# Substitutions in a minibinder against an ester cyclase

The starting design was a helical minibinder of 84 residues, set against an ester cyclase from an unclassified Chloroflexota bacterium.

Target sequence: MGKYEAASRKFADTFNKHDLDGLAKLYAEDAVAYDPMYPEPLRGREAIRKDAAGFFRGFPDIRMEVITTLEKDDLNGADEIRMTGTQTGPLETPTGQVLPPTNKRVEMRGSGFARLNERGEIVEERRYYDVATLLRQLGITPEMAEEPAGVKR

Starting binder: SNLEGMGPFQQFLSLFKPIIDKLFGDDDSDDDVDVEELDRNPGLAEFLRRYARYILANPDKYSEVSLRKARRLLRLLEEWFASR

Co-folded model of the target and the binder:
């Protein structure tokens, strides 16, 4: 088992324990994570930790399964993952907007690329998944946003 | 406006802010939803019901005006769902 694959397994194990401090320490202090949910990359351990914390609050049962790991070399590779959970908690934005618990189950597939440093810490991560599919699984569709809801006295 | 700095999840939720503020905000209006609009948009009806329930489950986060509005709207939405 190569160094990249071992790091991928440790990441999934740490994620599945919902160990926020442990998860953040798997990243370099100045790590950058590109994620389609955000218009700008997540920079540094604290941003990465806050993102994970928000997901654990919204989906207290979320789990990650690594389907395939492809190693380019000891420090570079890609993973195919499957994530499952049920939204039994709120999802909050930094501006205070809330998606209340939908109690809907999500099953998301995605992939990611990562580069590690010599200590095995993630210095760069690029995440790929379909945000529109996630929103539809939560019962949130573009049609809900196309017409203003009527308000009547 | 910080729309350039918001991800798709935040952008989507911001589209609902006007109706959330109108139906659950601190003004003491008796604004309501149009039942015919809910018939055309049952996903919104479901979203508003969950939002009203969330407000009532988190009374420390909301004003007494918002709590009253949430109770009233939840009753109307429960009746709407029961009639389907």
């Amino acid at each position: 088992m190569g160094k990249y694959e071992a790091a991928s397994r440790k990441f999934a194990d740490t994620f599945n324990k919902h160990d926020l401090d442990g998860l953040a320490k798997l990243y370099a202090e100045d790590a950058v994570a590109y994620d389609p949910m955000y218009p700008e990359p997540l920079r540094g351990r604290e941003a990465i930790r806050k993102d994970a914390a928000g997901f654990f609050r919204g989906f207290p049962d979320i789990r990650m399964e690594v389907i395939t790991t492809l190693e380019k070399d000891d420090l570079n590779g890609a993973d195919e993952i499957r994530m499952t959970g049920t939204q039994t908690g709120p999802l909050e934005t930094p501006t205070g907007q809330v998606l209340p618990p939908t109690n809907k189950r999500v099953e998301m597939r995605g992939s990611g690329f990562a580069r590690l440093n010599e200590r095995g810490e993630i210095v760069e991560e690029r995440r790929y998944y379909d945000v529109a599919t996630l929103l539809r699984q939560l019962g949130i569709t573009p049609e809900m946003a196309e017409e203003p809801a009527g308000v009547k006295r | 406006s910080n729309l350039e700095g918001m991800g798709p999840f935040q952008q989507f939720l911001s589209l609902f802010k006007p109706i959330i503020d109108k139906l659950f905000g601190d003004d003491d209006s008796d604004d309501d939803v149009d039942v015919e609009e809910l018939d055309r948009n049952p996903g919104l009806a479901e979203f508003l019901r969950r939002y009203a329930r969330y407000i009532l489950a988190n009374p420390d986060k909301y004003s007494e005006v918002s709590l009253r509005k949430a109770r009233r709207l939840l009753r109307l939405l429960e009746e709407w769902f029961a009639s389907r």

The binder's first helix lay across the target's Met37, its Leu91 to Leu99 stretch and helical residues from Val131 to Ala145. Its third helix rested around target Val98 to Thr102. All structures and changes in binding described here were computed, not measured. Each variant was made from, and compared with, the best design so far, called the incumbent.

## Val33Tyr

Val33, in a binder loop, only grazed target Lys152. With tyrosine there, the modelled complex appeared far less stable than the incumbent. The ring brushed target Pro148 and Gly150, and binder Asp34 lost its packing on target Lys152. Other contacts were gained, so the size of the loss was not readily explained.

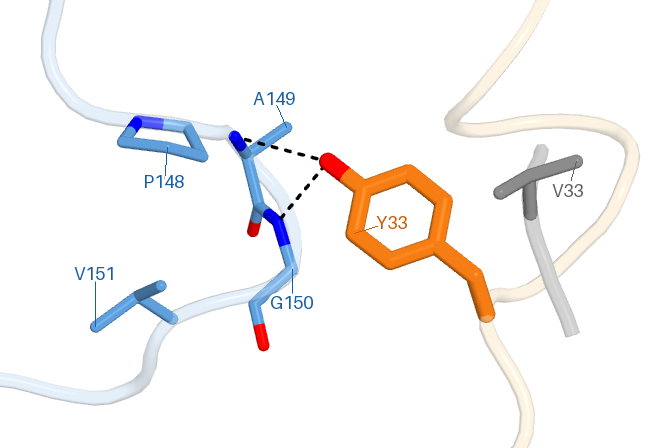
Val33Tyr, with the old residue in gray, the new one in orange and target Pro148 to Val151 in blue. Dashes in these pictures mark polar contacts in a single prediction; a bond that most other predictions lack is treated as absent in the text.

## Gly43Arg

Gly43, in the binder's third helix, scarcely reached target Met144. Arginine was predicted to be roughly binding-neutral and was not kept. It packed against Met144, but ordering a long, flexible side chain may have cost as much as the contact returned.

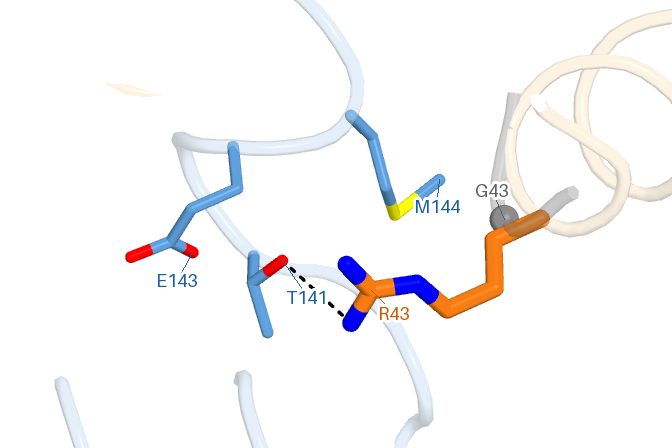
Gly43Arg beside target Thr141, Glu143 and Met144.

## Gln10Asp and Arg50Asn

Gln10, in the binder's first helix, rested on target Thr93. Arg50, in the third, hydrogen-bonded to the backbone of target Thr102 and lay near the like charge of Lys104. Under the two substitutions, predicted affinity went up sharply, and this variant became the incumbent.

Asp10 hydrogen-bonded to target Thr93, Thr95 and Gln97, and binder Ser14 also gained bonds to Gln97. Asn50 made only glancing contact. Either the polar network or relief of charge repulsion could have helped, as neither substitution was tried alone.

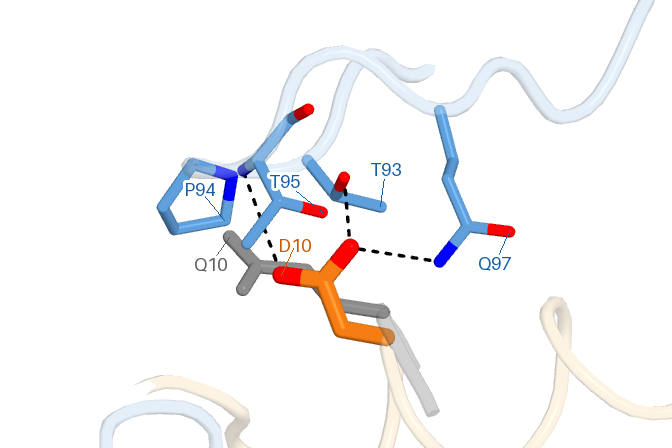
Gln10Asp among target Thr93, Pro94, Thr95 and Gln97.

## Phe16Trp

Phe16, in the binder's first helix, lay against target Met144 and Ala145. For tryptophan, binding was expected to fall, and phenylalanine stayed. The indole hydrogen-bonded to the Met144 backbone and reached target Pro148, but binder Pro8, Phe9 and Phe12 each lost a packing partner. The larger ring probably disturbed the seating of the helix.

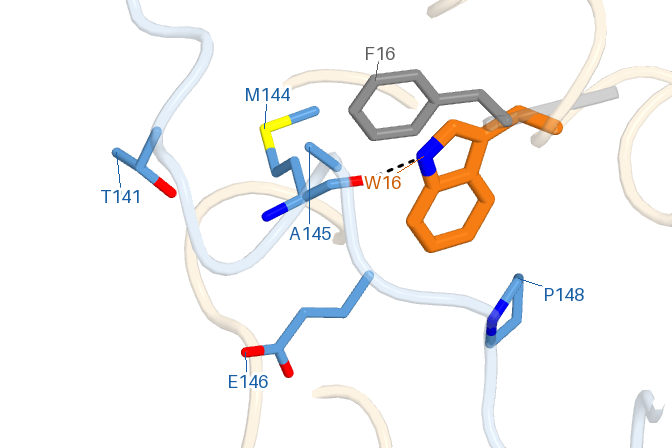
Phe16Trp near target Met144, Ala145 and Pro148.

## Asp10Leu and Leu13Trp

In the binder's first helix, Asp10 bonded to target Thr93, Thr95 and Gln97, while Leu13 covered target Gln97 to Leu99. In this variant, interaction was predicted to be disfavoured, and the incumbent stood. Leu10 hardly met Thr95, Trp13 exchanged Leu99 for Thr93, and the binder shifted. Lost hydrogen bonds, added bulk or both may have been responsible.

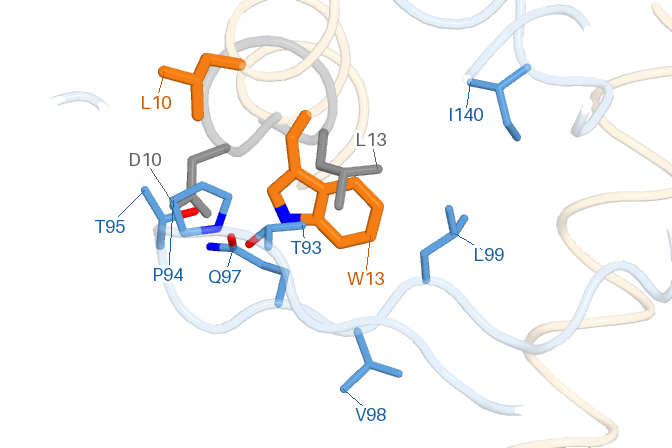
Asp10Leu and Leu13Trp with target Thr93, Thr95 and Gln97 to Leu99.

## Phe9Leu

Phe9, in the binder's first helix, touched target Met37, Leu91, Thr93, Leu99 and Leu135. Carrying leucine, the modelled complex appeared more stable, and the variant became the incumbent. Leu9 retained only Thr93 and Leu99, so added contact could not explain the gain. A smaller hydrophobic side chain may have fitted with less strain.

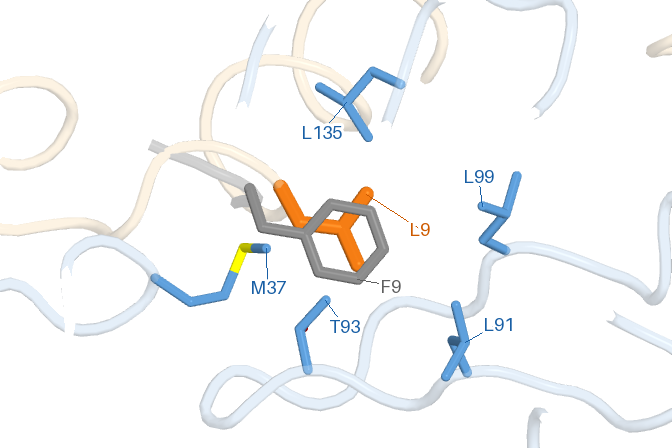
Phe9Leu among target Met37, Leu91, Thr93, Leu99 and Leu135.

## Phe16Asp

Binder Phe16 still rested on target Met144 and Ala145. Aspartate was predicted to hinder binding severely and was discarded. The variant could not be placed reliably on the target, leaving its contacts unknown. A short, charged group presumably suited this nonpolar patch poorly.

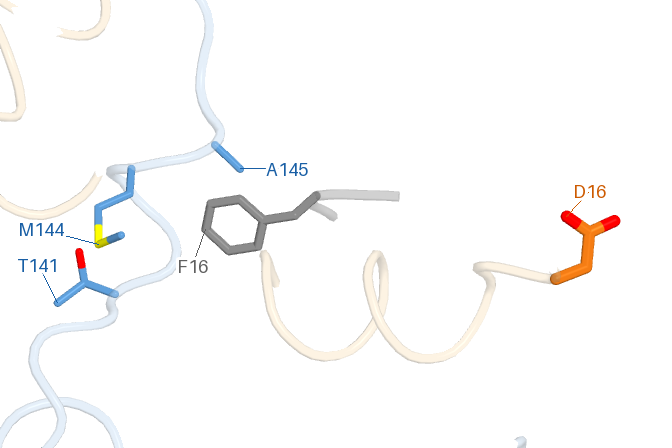
Phe16Asp laid onto the earlier design's pose, beside target Thr141, Met144 and Ala145.

## Tyr54Val

Tyr54, in the binder's third helix, spanned target Pro90, Val98 and Pro100. With valine, computed affinity went down steeply, so tyrosine remained. Val54 reached only Pro100, and a salt bridge from binder Glu46 to target Lys104 was lost. Aromatic rings stack well on proline, and valine was probably too short to cover this surface.

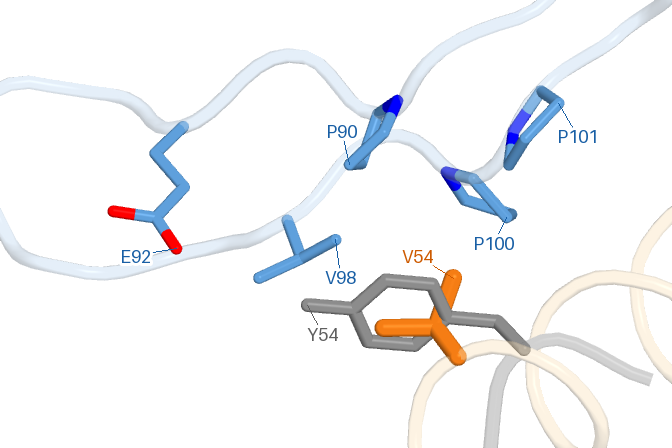
Tyr54Val facing target Pro90, Val98 and Pro100.

## Asp10Ala and Leu73Gln

Binder Asp10 bonded to target Thr93, Thr95 and Gln97, whereas Leu73, in the binder's fourth helix, had no persistent target contact. For this pair, binding was expected to hold about level, and the incumbent was retained.

Ala10 kept the packing on Thr93 and the backbone bond to Gln97, while Gln73 stayed out of the interface. Unless Gln73 compensated, the aspartate's side-chain bonds mattered less than their appearance suggested.

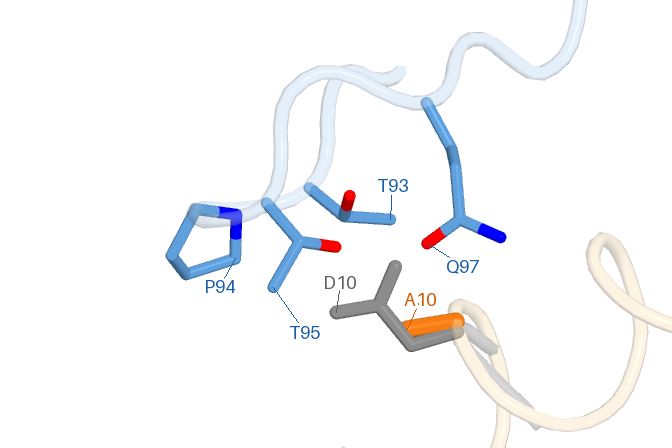
Asp10Ala beside target Thr93, Thr95 and Gln97.

## Tyr51Ser

Tyr51, in the binder's third helix, leaned on target Pro100. With serine, the predicted interaction was disfavoured, and the substitution was dropped. Ser51 only skimmed the proline, which suggested that the ring had supplied useful nonpolar cover.

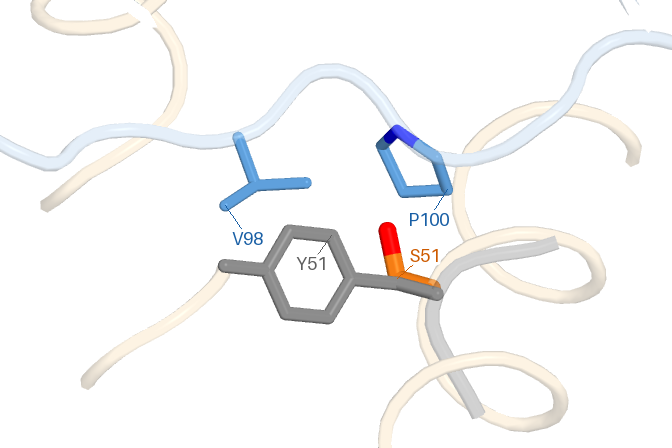
Tyr51Ser near target Val98 and Pro100.

## Arg40Tyr

Arg40, in the binder's second helix, lightly brushed target Pro148. Carrying tyrosine, the modelled complex appeared about as stable as the incumbent, which stayed. Tyr40 made no lasting target contact, consistent with a peripheral position.

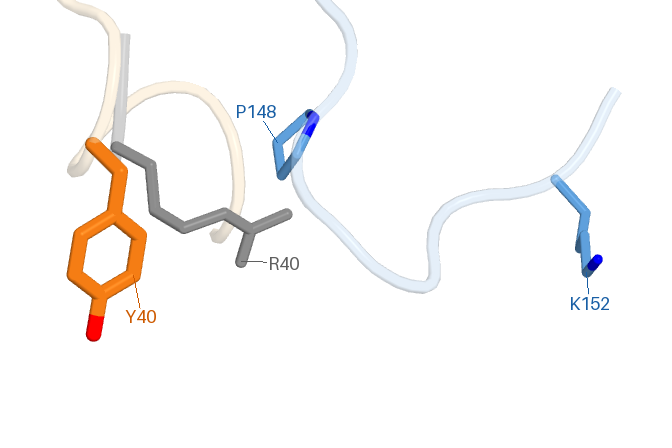
Arg40Tyr with target Pro148 and Lys152.

## Gly5Ile

Gly5, in a binder loop, lay just within reach of target Pro39. Isoleucine was predicted to be essentially binding-neutral and was not adopted. It too only grazed Pro39, so its extra bulk apparently found little to pack against.

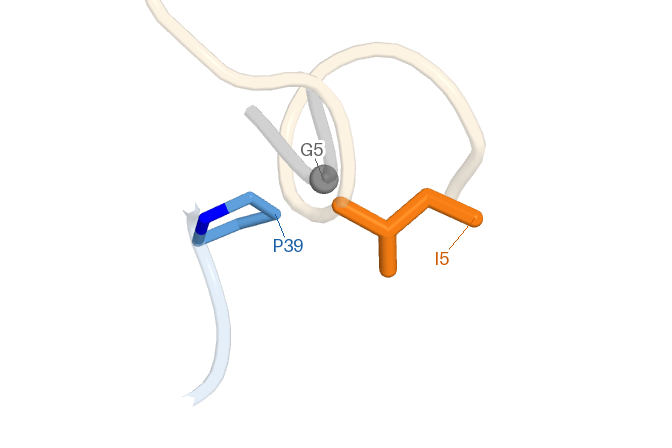
Gly5Ile beside target Pro39.

## Ser14Pro

Ser14, in the binder's first helix, hydrogen-bonded to target Gln97 through both backbone and side chain. Under proline, predicted affinity dropped greatly, and serine was kept. Pro14 merely rested against Gln97, the binder moved, and its Asp10 lost a backbone bond to the same residue. Proline lacks both an amide hydrogen and a hydroxyl, and it may also have distorted the helix.

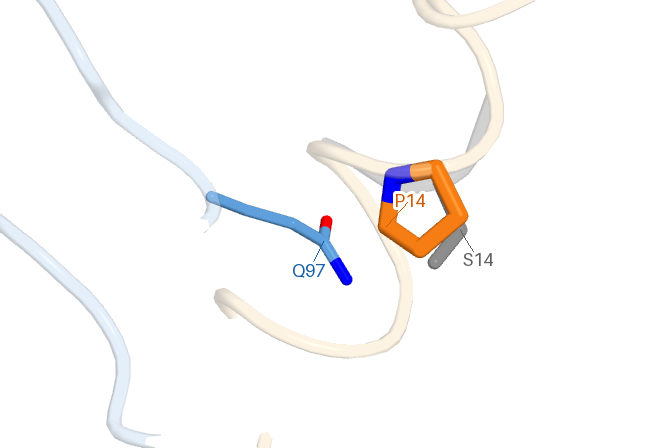
Ser14Pro next to target Gln97.

## Phe47Trp

Phe47, in the binder's third helix, sat on target Leu99. For tryptophan, binding was expected to fall, leaving the incumbent in place. Trp47 met target Met144 instead, perhaps because the larger ring could not fit against Leu99.

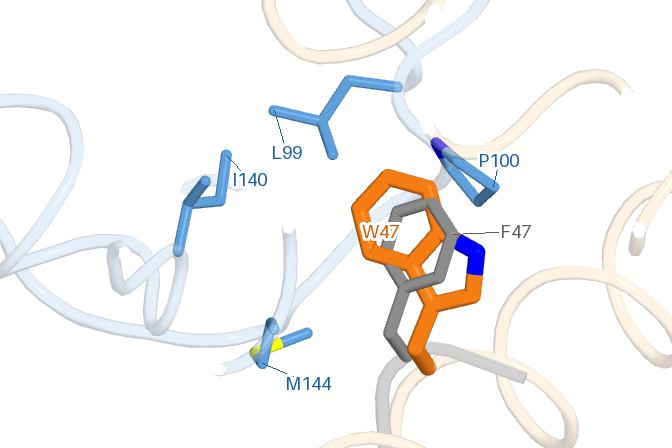
Phe47Trp among target Leu99, Pro100, Ile140 and Met144.

## Leu13His and Glu46Trp

Binder Leu13 covered target Gln97 to Leu99, and Glu46, in the binder's third helix, formed a salt bridge with target Lys104. In this variant, interaction was predicted to be strongly disfavoured, and neither substitution was kept.

His13 lost target Val98, while Trp46 traded the salt bridge for packing on target Thr102, Lys104, Gly139 and Met144. Binder Asp10 and Ser14 also lost bonds to target Gln97. Poorer nonpolar packing or the missing charge pair could have contributed, but their effects could not be separated.

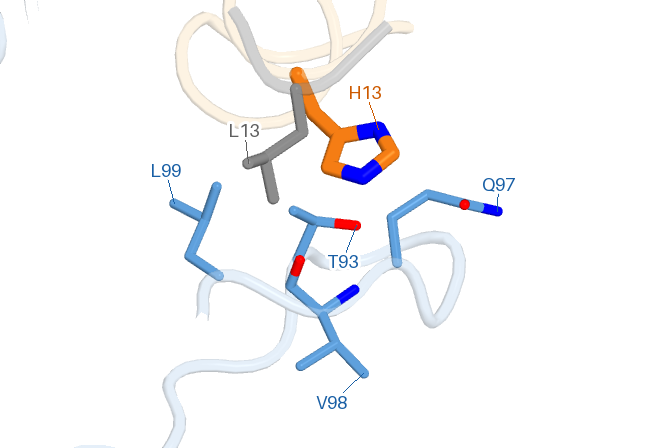
Leu13His beside target Thr93 and Gln97 to Leu99.

## Phe16Trp in the Leu9 background

Binder Phe16, against target Met144 and Ala145, was again replaced by tryptophan, now with Leu9 present. The modelled complex appeared less stable than the incumbent. Trp16 again bonded to the Met144 backbone and reached target Pro148, while binder Pro8 lost target Pro36 and binder Phe12 lost target Leu135 and Thr141. The recurrence supported the inference that extra bulk here unsettled the helix.

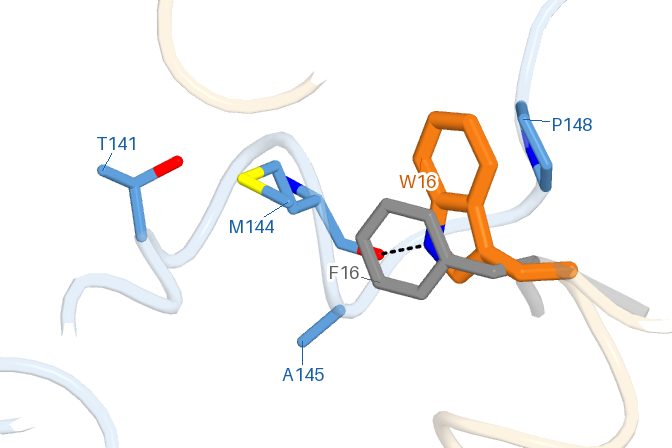
Phe16Trp with target Thr141, Met144, Ala145 and Pro148.

## The design carrying Phe9Leu, Gln10Asp and Arg50Asn

The best design combined these three substitutions and was predicted to bind far better than the start, with a confidently modelled interface.

Final binder: SNLEGMGPLDQFLSLFKPIIDKLFGDDDSDDDVDVEELDRNPGLAEFLRNYARYILANPDKYSEVSLRKARRLLRLLEEWFASR

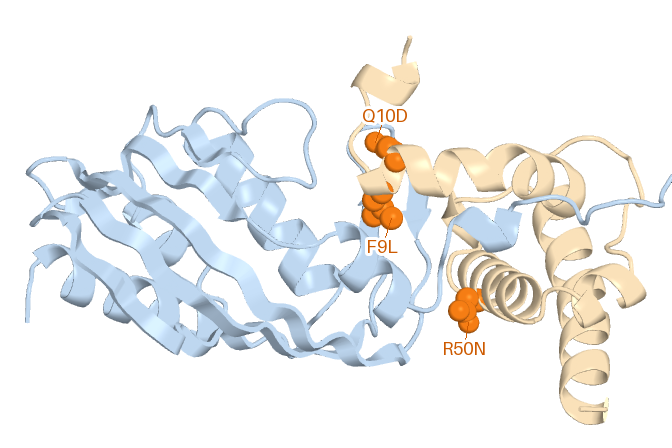
The final complex, with the target in pale blue, the binder in pale orange and the substituted side chains as orange spheres.

## What the target wanted from a binder

The predictions favoured nonpolar cover of target Val98 to Pro100 by binder Leu13, Phe47, Tyr51 and Tyr54, although Leu13 was never changed alone. Fit appeared to matter more than bulk: leucine outperformed phenylalanine at binder position 9, and phenylalanine outperformed tryptophan at 16 and 47.

The favoured polar arrangement held target Gln97 with binder Ser14 and a small residue at 10, either aspartate or apparently alanine. Near target Lys104, the best binder had glutamate at 46 and no positive charge at 50, though neither feature was tested alone.

The predictions argued against proline at binder position 14, aspartate at 16, tyrosine at 33 and small replacements for the rings at 51 and 54. The substitutions tried at 5, 40 and 43 offered no predicted gain.